An arginine on a helix, flanked by acidic residues, marks this site on the target, glutamine synthetase and cystathionine beta-lyase binding protein. All structures here are predictions, and every binding outcome is inferred from them rather than measured.

Target sequence: MPTFIVLSTLTDDGAETLVKNPERIKEVNQELERDFGVRVVAQYAVLGPYDFVNVVEAEDAATVARAMLHLASRGSVKTMTLEAIPVADLIARLK

Starting antibody Fv: VH: QVQLVQSGAEVKKPGASVKVSCKGSGYTFTKAYMHWVRQAPGQRLEWIGEISPRYGRTKYNQKFKGRVTLTVDISASTAYMELSSLRSEDTAVYYCAREPLSGDRPMDIWGQGTLVTVSS VL: DVVMTQSPLSLPVTPGEPASISCRSSQSLYTQIYGNVLNWYLQKPGQSPQLLIYGASNRASGVPDRFSGSGSGTDFTLKISRVEAEDVGVYYCMQHPGSPLTFGQGTKVEIK

The predicted pose of the binder on its target:
Amino acid sequence: MPTFIVLSTLTDDGAETLVKNPERIKEVNQELERDFGVRVVAQYAVLGPYDFVNVVEAEDAATVARAMLHLASRGSVKTMTLEAIPVADLIARLK
Amino acid sequence: QVQLVQSGAEVKKPGASVKVSCKGSGYTFTKAYMHWVRQAPGQRLEWIGEISPRYGRTKYNQKFKGRVTLTVDISASTAYMELSSLRSEDTAVYYCAREPLSGDRPMDIWGQGTLVTVSS
Amino acid sequence: DVVMTQSPLSLPVTPGEPASISCRSSQSLYTQIYGNVLNWYLQKPGQSPQLLIYGASNRASGVPDRFSGSGSGTDFTLKISRVEAEDVGVYYCMQHPGSPLTFGQGTKVEIK
């Protein structure tokens, strides 16, 4: 399955929700995997211009885009998504 | 009190279908996944599939693909499992089990089980 | 499919003694997000399965502290520090990260 990196920034409403119910992070991860086909394989809370970095797997970019639109429609987060290529694969193609 | 209450035992002939119900109470029905698991006499537990009541998304064990259909009636807080083209090998106790929408992924509450007997 | 292998399959015990059940998976059950997603269930005679341990090591609500779980990756253990008569039944491990969800064969614990 292709890998994507999703950079997330919480809105004010999203931050408020998360402080009140931290388990919401786990609920969202479950919904992404089970209901939208986007499996979160690694997740970090980060400092700086983004609040979370997520490494995800999904069948294709359209699957990720659909999931991100549903997530964004809740008003809690804005995302930026990068398609990720394993460095070993890139090295192989350069040989 | 979180509870799952299943429909009663059924006796069916080969080739028929069965539909087992599972009514949830004491929790928000759309904030959990519903699983179906069976246990044939003397055998291990076997996962049949799952349904998301909120989104209607289903996932099935490939072993049962084409014969099983999972549905929900949200207004009645009830999940259903229908198994068609029954064979004697389908004789088992069928359980529903909920998985809350938490990060821990347990099947934490199980129904009482429904015995389905398939015999000529 | 992820194969779950339990040992022993039968475990006769004397009340008050410890018991230990092993569960091995054919693939690692570790996830960065949730840790080891391995659950233990007890099915008492004539009853539905009941959750004992989730996430390899967390006791479910109402489960006595004589039950403990440990392990990671592919090797997991359920321990009962002192077996009581009410602990008889069949113990199952279950993996969740893979599809289909799969159970071990079961370990029948009984009083000898």

Numbering is sequential along each chain. Antibody residues are labelled VH or VL, and unlabelled residues belong to the target. At the start, that arginine, Arg34, forms salt bridges with VH Glu50 and VH Glu99, while CDR-L1 rests on the strand from Val40 to Gln43. Each mutant is built from and compared with the current lead, initially this Fv, and its mutations carry forward only if it takes the lead.

## VH R105T and VL Y34E

VH Arg105 lies near the like-charged Arg34, and VL Tyr34 grazes Lys26, Asn29 and Gln30. Computed binding goes down. The mutant has no reliable pose, leaving the cause unclear.

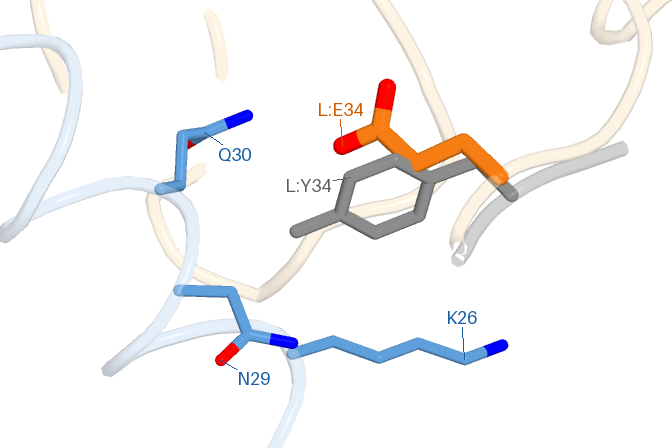
VL Y34E is shown near Lys26, Asn29 and Gln30, with the old side chain gray, the new one orange and target residues blue. Throughout, dashed lines are the polar contacts of just the one model drawn; only those that persist from model to model count as bonds in the text.

## VH Y55K, R57E and G103D

VH Tyr55 contacts Asp35, Phe36 and Arg74, VH Arg57 meets Asp35 and the Arg34 backbone, and VH Gly103 skims Lys26. Predicted affinity decreases sharply. No dependable pose emerges, perhaps because the acidic helix repels the added carboxylates.

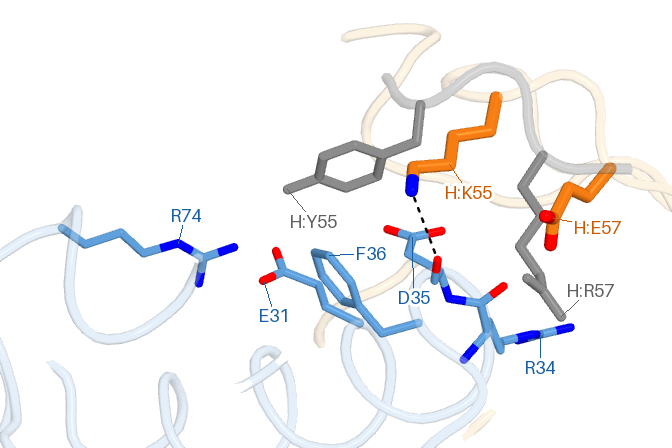
VH Y55K and R57E are shown with Glu31, Arg34, Asp35, Phe36 and Arg74.

## VH E99L and G103Q

In CDR-H3, VH Glu99 pairs with Arg34 and hydrogen-bonds to Gln30, while VH Gly103 just reaches Lys26. The modelled interaction gets much stronger, and this mutant becomes the current lead. VH Leu99 lies against Arg34, and the backbones of VH Gln103 and VH Pro100 bond to Gln30. With VH Glu50 already neutralizing Arg34, losing a neighbouring acid may ease repulsion, although neither mutation is isolated.

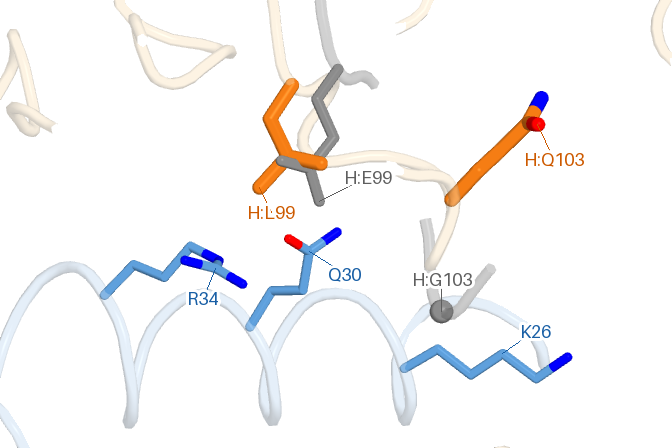
VH E99L and G103Q appear with Lys26, Gln30 and Arg34.

## VH Y55H and R105Y

VH Tyr55 in CDR-H2 covers Asp35 and Phe36, whereas VH Arg105 has no persistent partner. The mutant ranks lower. VH His55 keeps the same neighbours and VH Tyr105 gains none, so contacts do not explain the drop.

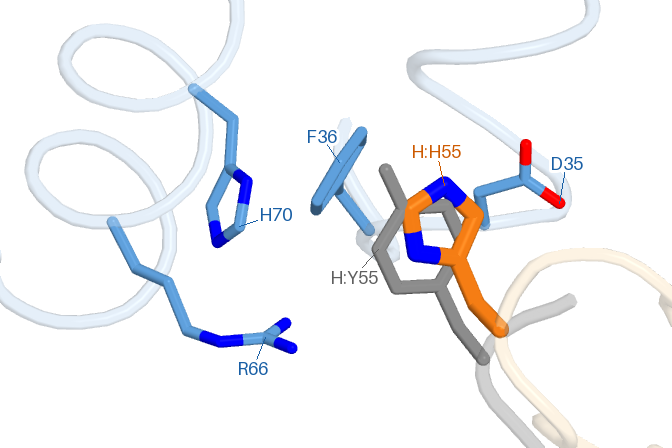
VH Y55H is drawn with Asp35, Phe36, Arg66 and His70.

## VH Y55H and L99E

VH Tyr55 rests on Asp35 and Phe36, and VH Leu99 on Arg34. Computed binding goes down steeply. The pose is uncertain, but returning an acid alongside VH Glu50 may renew charge crowding.

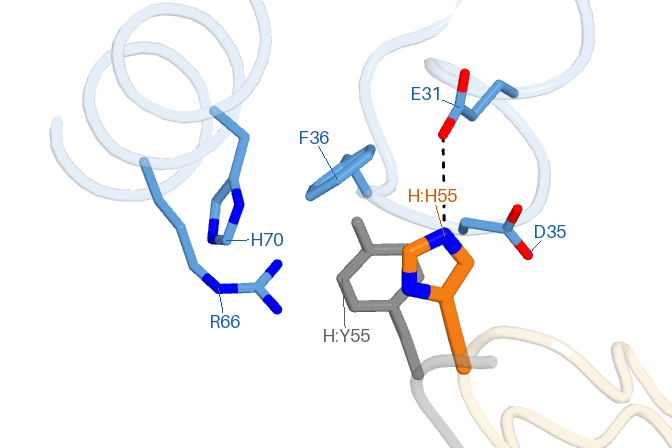
VH Y55H appears with Glu31, Asp35, Phe36, Arg66 and His70.

## VH L99E and P100M

VH Leu99 contacts Arg34, and the VH Pro100 backbone bonds to Gln30. These mutations are predicted to diminish binding greatly. The model finds no convincing placement; crowded acids and a loop loosened by losing proline are both possible causes.

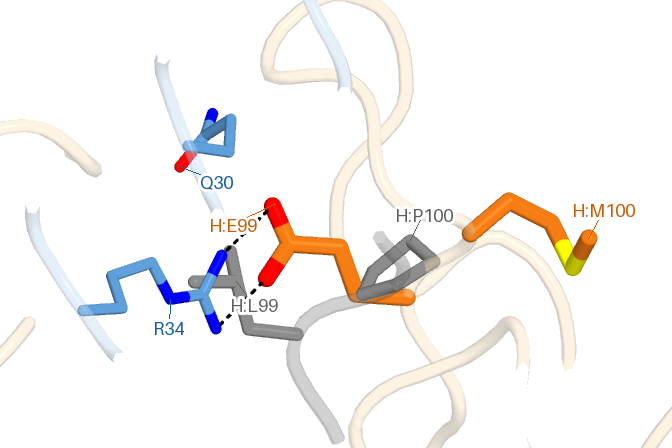
VH L99E and P100M are shown with Gln30 and Arg34.

## VH Y33R, E50T and L101I

VH Tyr33 in CDR-H1 leans on Arg34 and hydrogen-bonds to Asp35, VH Glu50 pairs with Arg34, and VH Leu101 meets Glu27, Gln30 and Glu31. The mutant ranks far lower. Its pose is unresolved, but adding positive charge near Arg34 while removing its counter-charge is probably unfavorable.

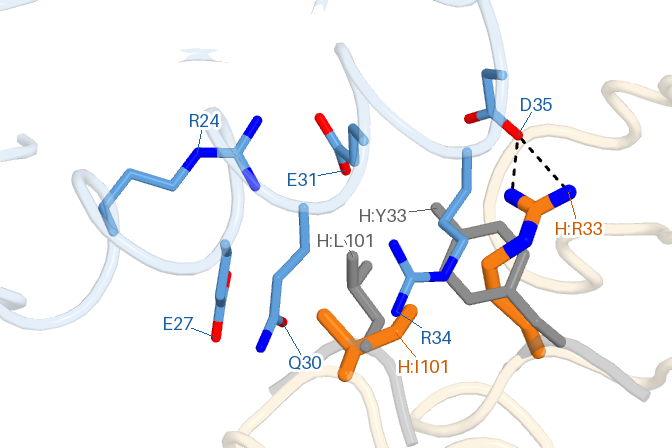
VH Y33R and L101I are drawn with Glu27, Gln30, Glu31, Arg34 and Asp35.

## VH Y55H and Q103G

VH Tyr55 covers Asp35 and Phe36, and the VH Gln103 backbone bonds to Gln30. Predicted affinity decreases greatly. Without a trustworthy pose, the loss cannot be traced to a contact.

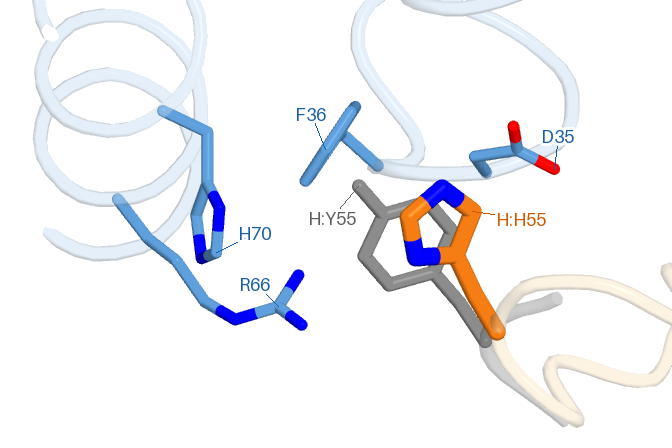
VH Y55H is shown with Asp35, Phe36, Arg66 and His70.

## VH R57S, L99D and L101Y

VH Arg57 contacts Asp35, Phe36 and the Glu33 backbone, VH Leu99 touches Arg34, and VH Leu101 spans Glu27 and Glu31. The modelled interaction gets much weaker. VH Ser57 bonds to Asp35, VH Asp99 pairs with Arg34, and VH Tyr101 lies on Glu27. These contacts apparently fail to offset hydrogen bonds lost between VH Pro100 and Gln30 and between VL His96 and Arg34.

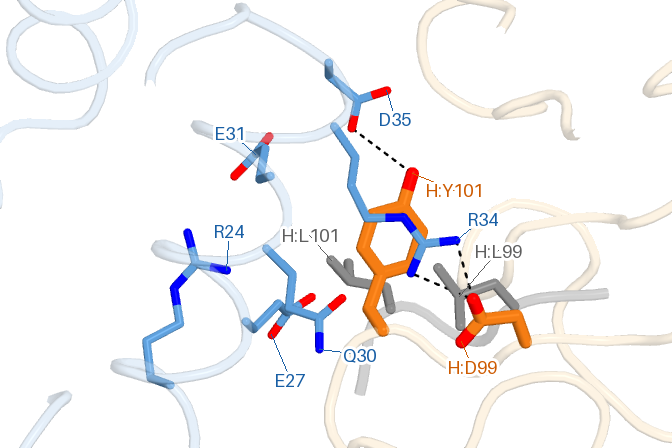
VH L101Y and L99D appear with Glu27, Gln30, Glu31 and Arg34.

## VH R57F with VL Q32W and H96S

VH Arg57 and VL Gln32 hydrogen-bond to the backbones of Glu33 and Gln43 respectively, and VL His96 bonds to Arg34. Computed binding goes down sharply. No reliable pose remains, possibly because bulky aromatics cannot reproduce those polar contacts.

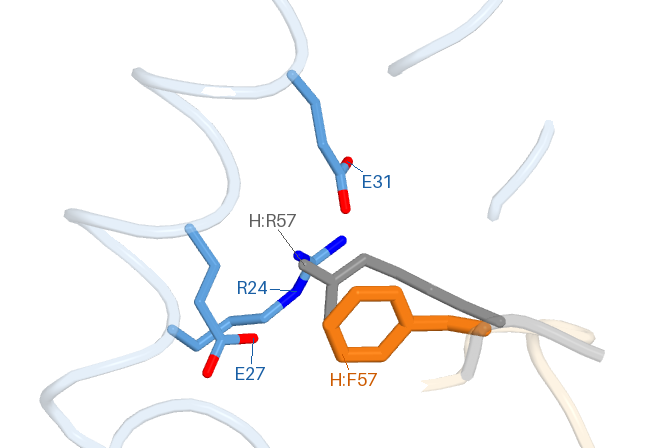
VH R57F is shown with Arg24, Glu27 and Glu31, with the old binder overlaid on the new pose.

## VH H35Q and S52H with VL I33N

VH His35 grazes Arg34, VH Ser52 hydrogen-bonds to Asp35, and VL Ile33 sits on Val40, Ala42 and Gln43. This combination ranks far lower. In a shifted pose, VH Gln35 still grazes Arg34, VH His52 only brushes Glu31 and Asp35, and VL Asn33 bonds to the Val40 backbone. Histidine may be too large to replace serine, and asparagine too polar to replace isoleucine.

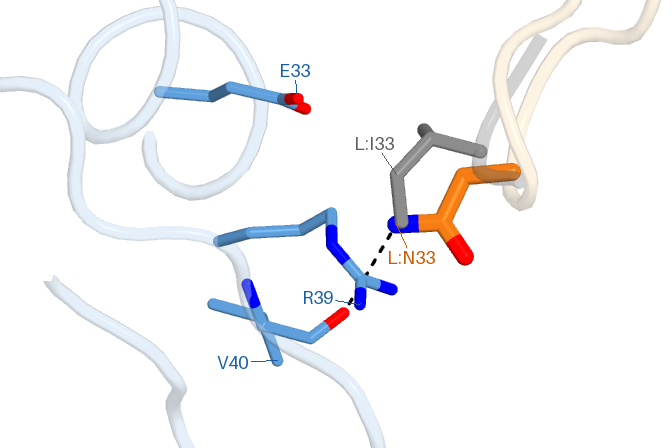
VL I33N appears with Glu33, Arg39 and Val40, with the old binder overlaid on the new pose.

## VH E50W and P100M

VH Glu50 in CDR-H2 forms a salt bridge with Arg34, and the VH Pro100 backbone bonds to Gln30. Predicted affinity decreases steeply. The pose is uncertain; Arg34 is presumably left without an acidic partner, and losing proline may also reshape the loop.

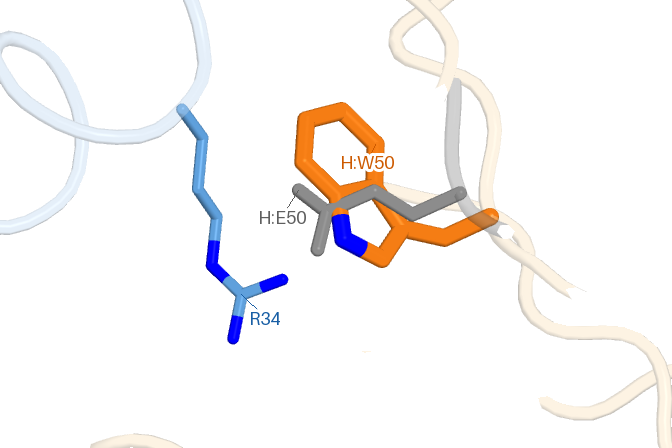
VH E50W is drawn with Arg34.

## VH L101N and D104L

VH Leu101 spans Glu27 and Glu31 and bonds through its backbone to Gln30, while VH Asp104 has no stable contact. The modelled interaction gets weaker. VH Asn101 bonds to Glu31, and VH Leu104 settles on Lys26 and Gln30, which may not compensate for the old leucine's lost contacts.

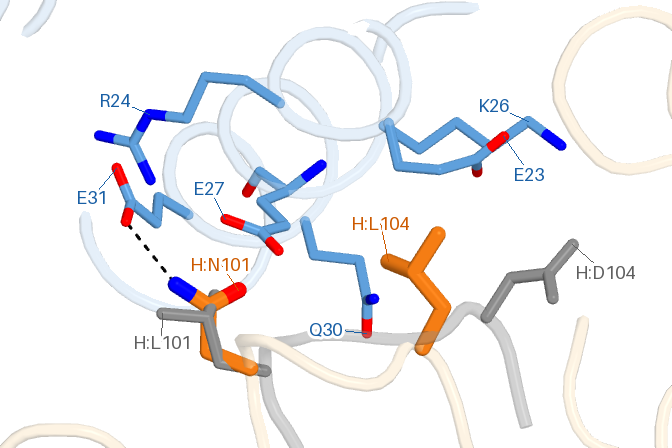
VH L101N and D104L are shown with Lys26, Glu27, Gln30 and Glu31.

## VH L101H and VL Q32H

VH Leu101 meets Glu27, Gln30 and Glu31, and VL Gln32 meets Ala42 and the Gln43 backbone. The pair is predicted to diminish binding greatly. VH His101 rests on Gln30, and VL His32 bonds to Tyr44. The cost may lie elsewhere, as VH Tyr33 leaves Asp35 and VH Glu50 loses its salt bridge with Arg34.

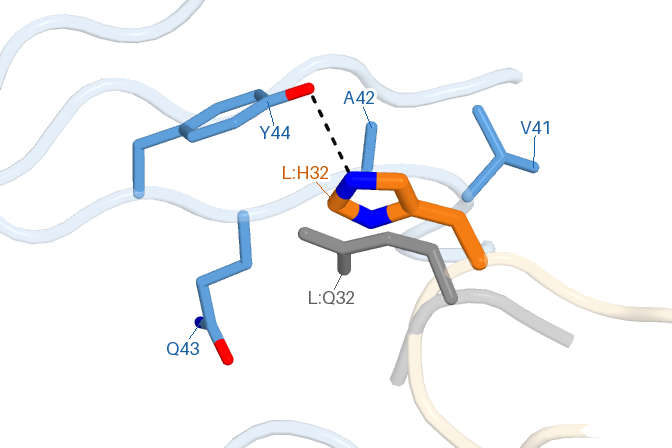
VL Q32H appears with Val41, Ala42, Gln43 and Tyr44.

## VH L99D and Q103G

VH Leu99 touches Arg34, and the VH Gln103 backbone bonds to Gln30. Computed binding goes down. VH Asp99 gains a salt bridge with Arg34, but neither VH Gly103 nor VH Pro100 bonds to Gln30. An extra acid alongside VH Glu50 seems a poor exchange for those backbone bonds.

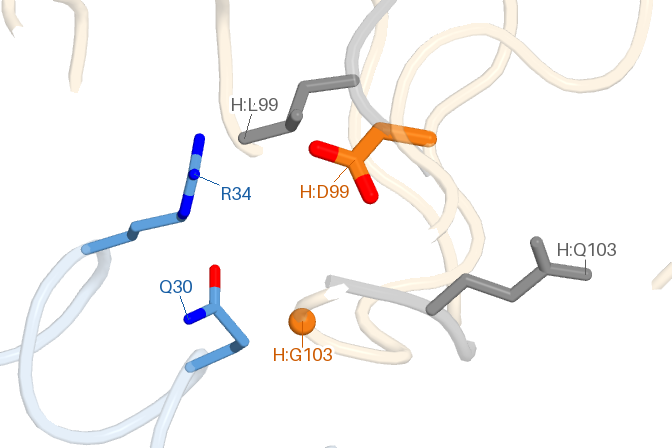
VH L99D and Q103G are drawn with Gln30 and Arg34.

## VH L101K and D104Q with VL I33L

VH Leu101 lies across Glu27 and Glu31, VH Asp104 lacks a steady partner, and VL Ile33 covers Val40, Ala42 and Gln43. The mutant ranks much lower. VH Lys101 pairs with Glu31 but leaves Glu27, VH Gln104 stays unengaged, and VL Leu33 adds Val41. These contacts do not explain so large a loss.

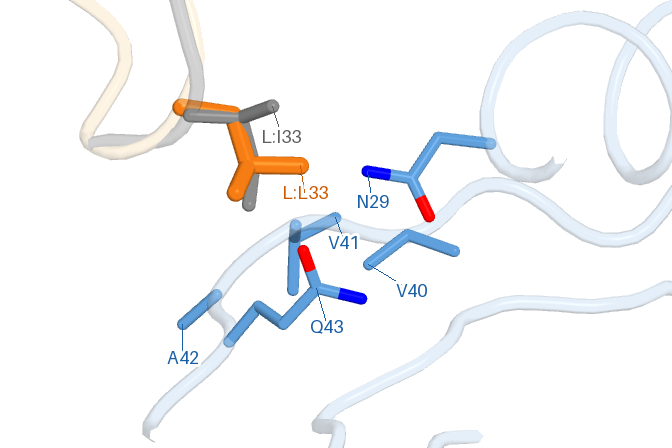
VL I33L is shown with Asn29, Val40, Val41, Ala42 and Gln43.

## VH R57I and P100Y with VL Y34F

VH Arg57 contacts Glu33, Asp35 and Phe36, VH Pro100 bonds to Gln30, and VL Tyr34 brushes Asn29 and Gln30. The modelled interaction gets far weaker. No credible pose results, perhaps because arginine's charge suits the acidic helix and proline shapes CDR-H3.

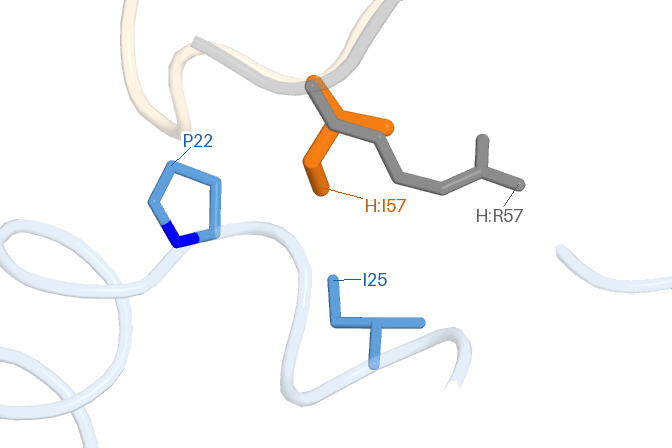
VH R57I appears with Pro22 and Ile25, with the old binder overlaid on the new pose.

## VH E50W, L99E and Q103G

VH Glu50 pairs with Arg34, VH Leu99 lies against it, and the VH Gln103 backbone bonds to Gln30. Predicted affinity increases greatly, and this mutant becomes the current lead. VH Trp50 now rests on Arg34, while VH Glu99 supplies the salt bridge and bonds to Gln30, as do the backbones of VH Ser102 and VH Gly103. Arg34 thus keeps a counter-charge and gains an aromatic neighbour, possibly allowing a cation–π interaction without crowded acids.

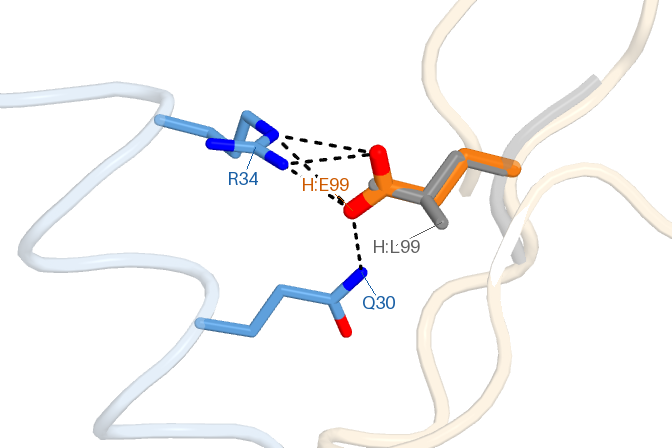
VH L99E is drawn with Gln30 and Arg34.

## The final design

The best design overall is this last mutant: VH: QVQLVQSGAEVKKPGASVKVSCKGSGYTFTKAYMHWVRQAPGQRLEWIGWISPRYGRTKYNQKFKGRVTLTVDISASTAYMELSSLRSEDTAVYYCAREPLSGDRPMDIWGQGTLVTVSS VL: DVVMTQSPLSLPVTPGEPASISCRSSQSLYTQIYGNVLNWYLQKPGQSPQLLIYGASNRASGVPDRFSGSGSGTDFTLKISRVEAEDVGVYYCMQHPGSPLTFGQGTKVEIK

With VH positions 99 and 103 restored, it differs from the start only by VH E50W. That mutation alone therefore accounts for its far higher predicted affinity than the starting Fv.

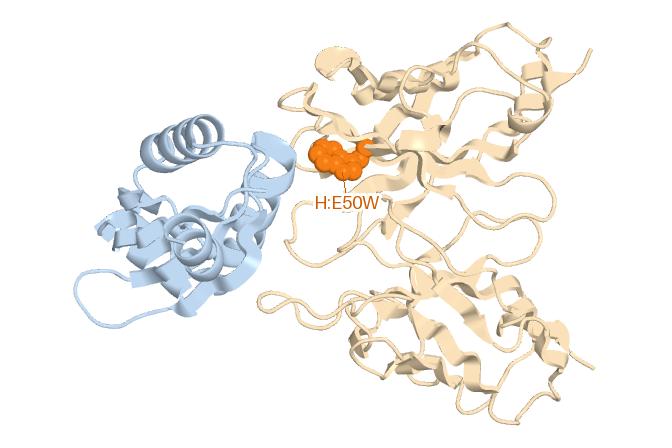
The final complex shows the target in pale blue, the binder in pale orange and the side chain that differs from the start as orange spheres.

## What the predictions favor

At Arg34, the predictions favor one acid paired with a nonpolar or aromatic side chain, best supplied by VH Glu99 and VH Trp50. VH Glu50 with VH Leu99 follows the same pattern, so these positions are best chosen together. Along the helix, they favor a CDR-H3 backbone that hydrogen-bonds to Gln30, with VH Pro100 retained and VH Leu101 lying across Glu27 and Glu31. Asp35 takes hydroxyl groups from VH Tyr33 and the small VH Ser52, the aromatic VH Tyr55 covers Phe36, and the long VH Arg57 reaches the target backbone. On the strand, VL Gln32 supplies hydrogen bonding and VL Ile33 nonpolar packing.

The predictions argue against placing acids at both VH 50 and VH 99, or at neither, and against trading established packing or backbone bonds for new polar contacts. Because the mutations come in groups, the preferences beyond VH Trp50 remain tentative.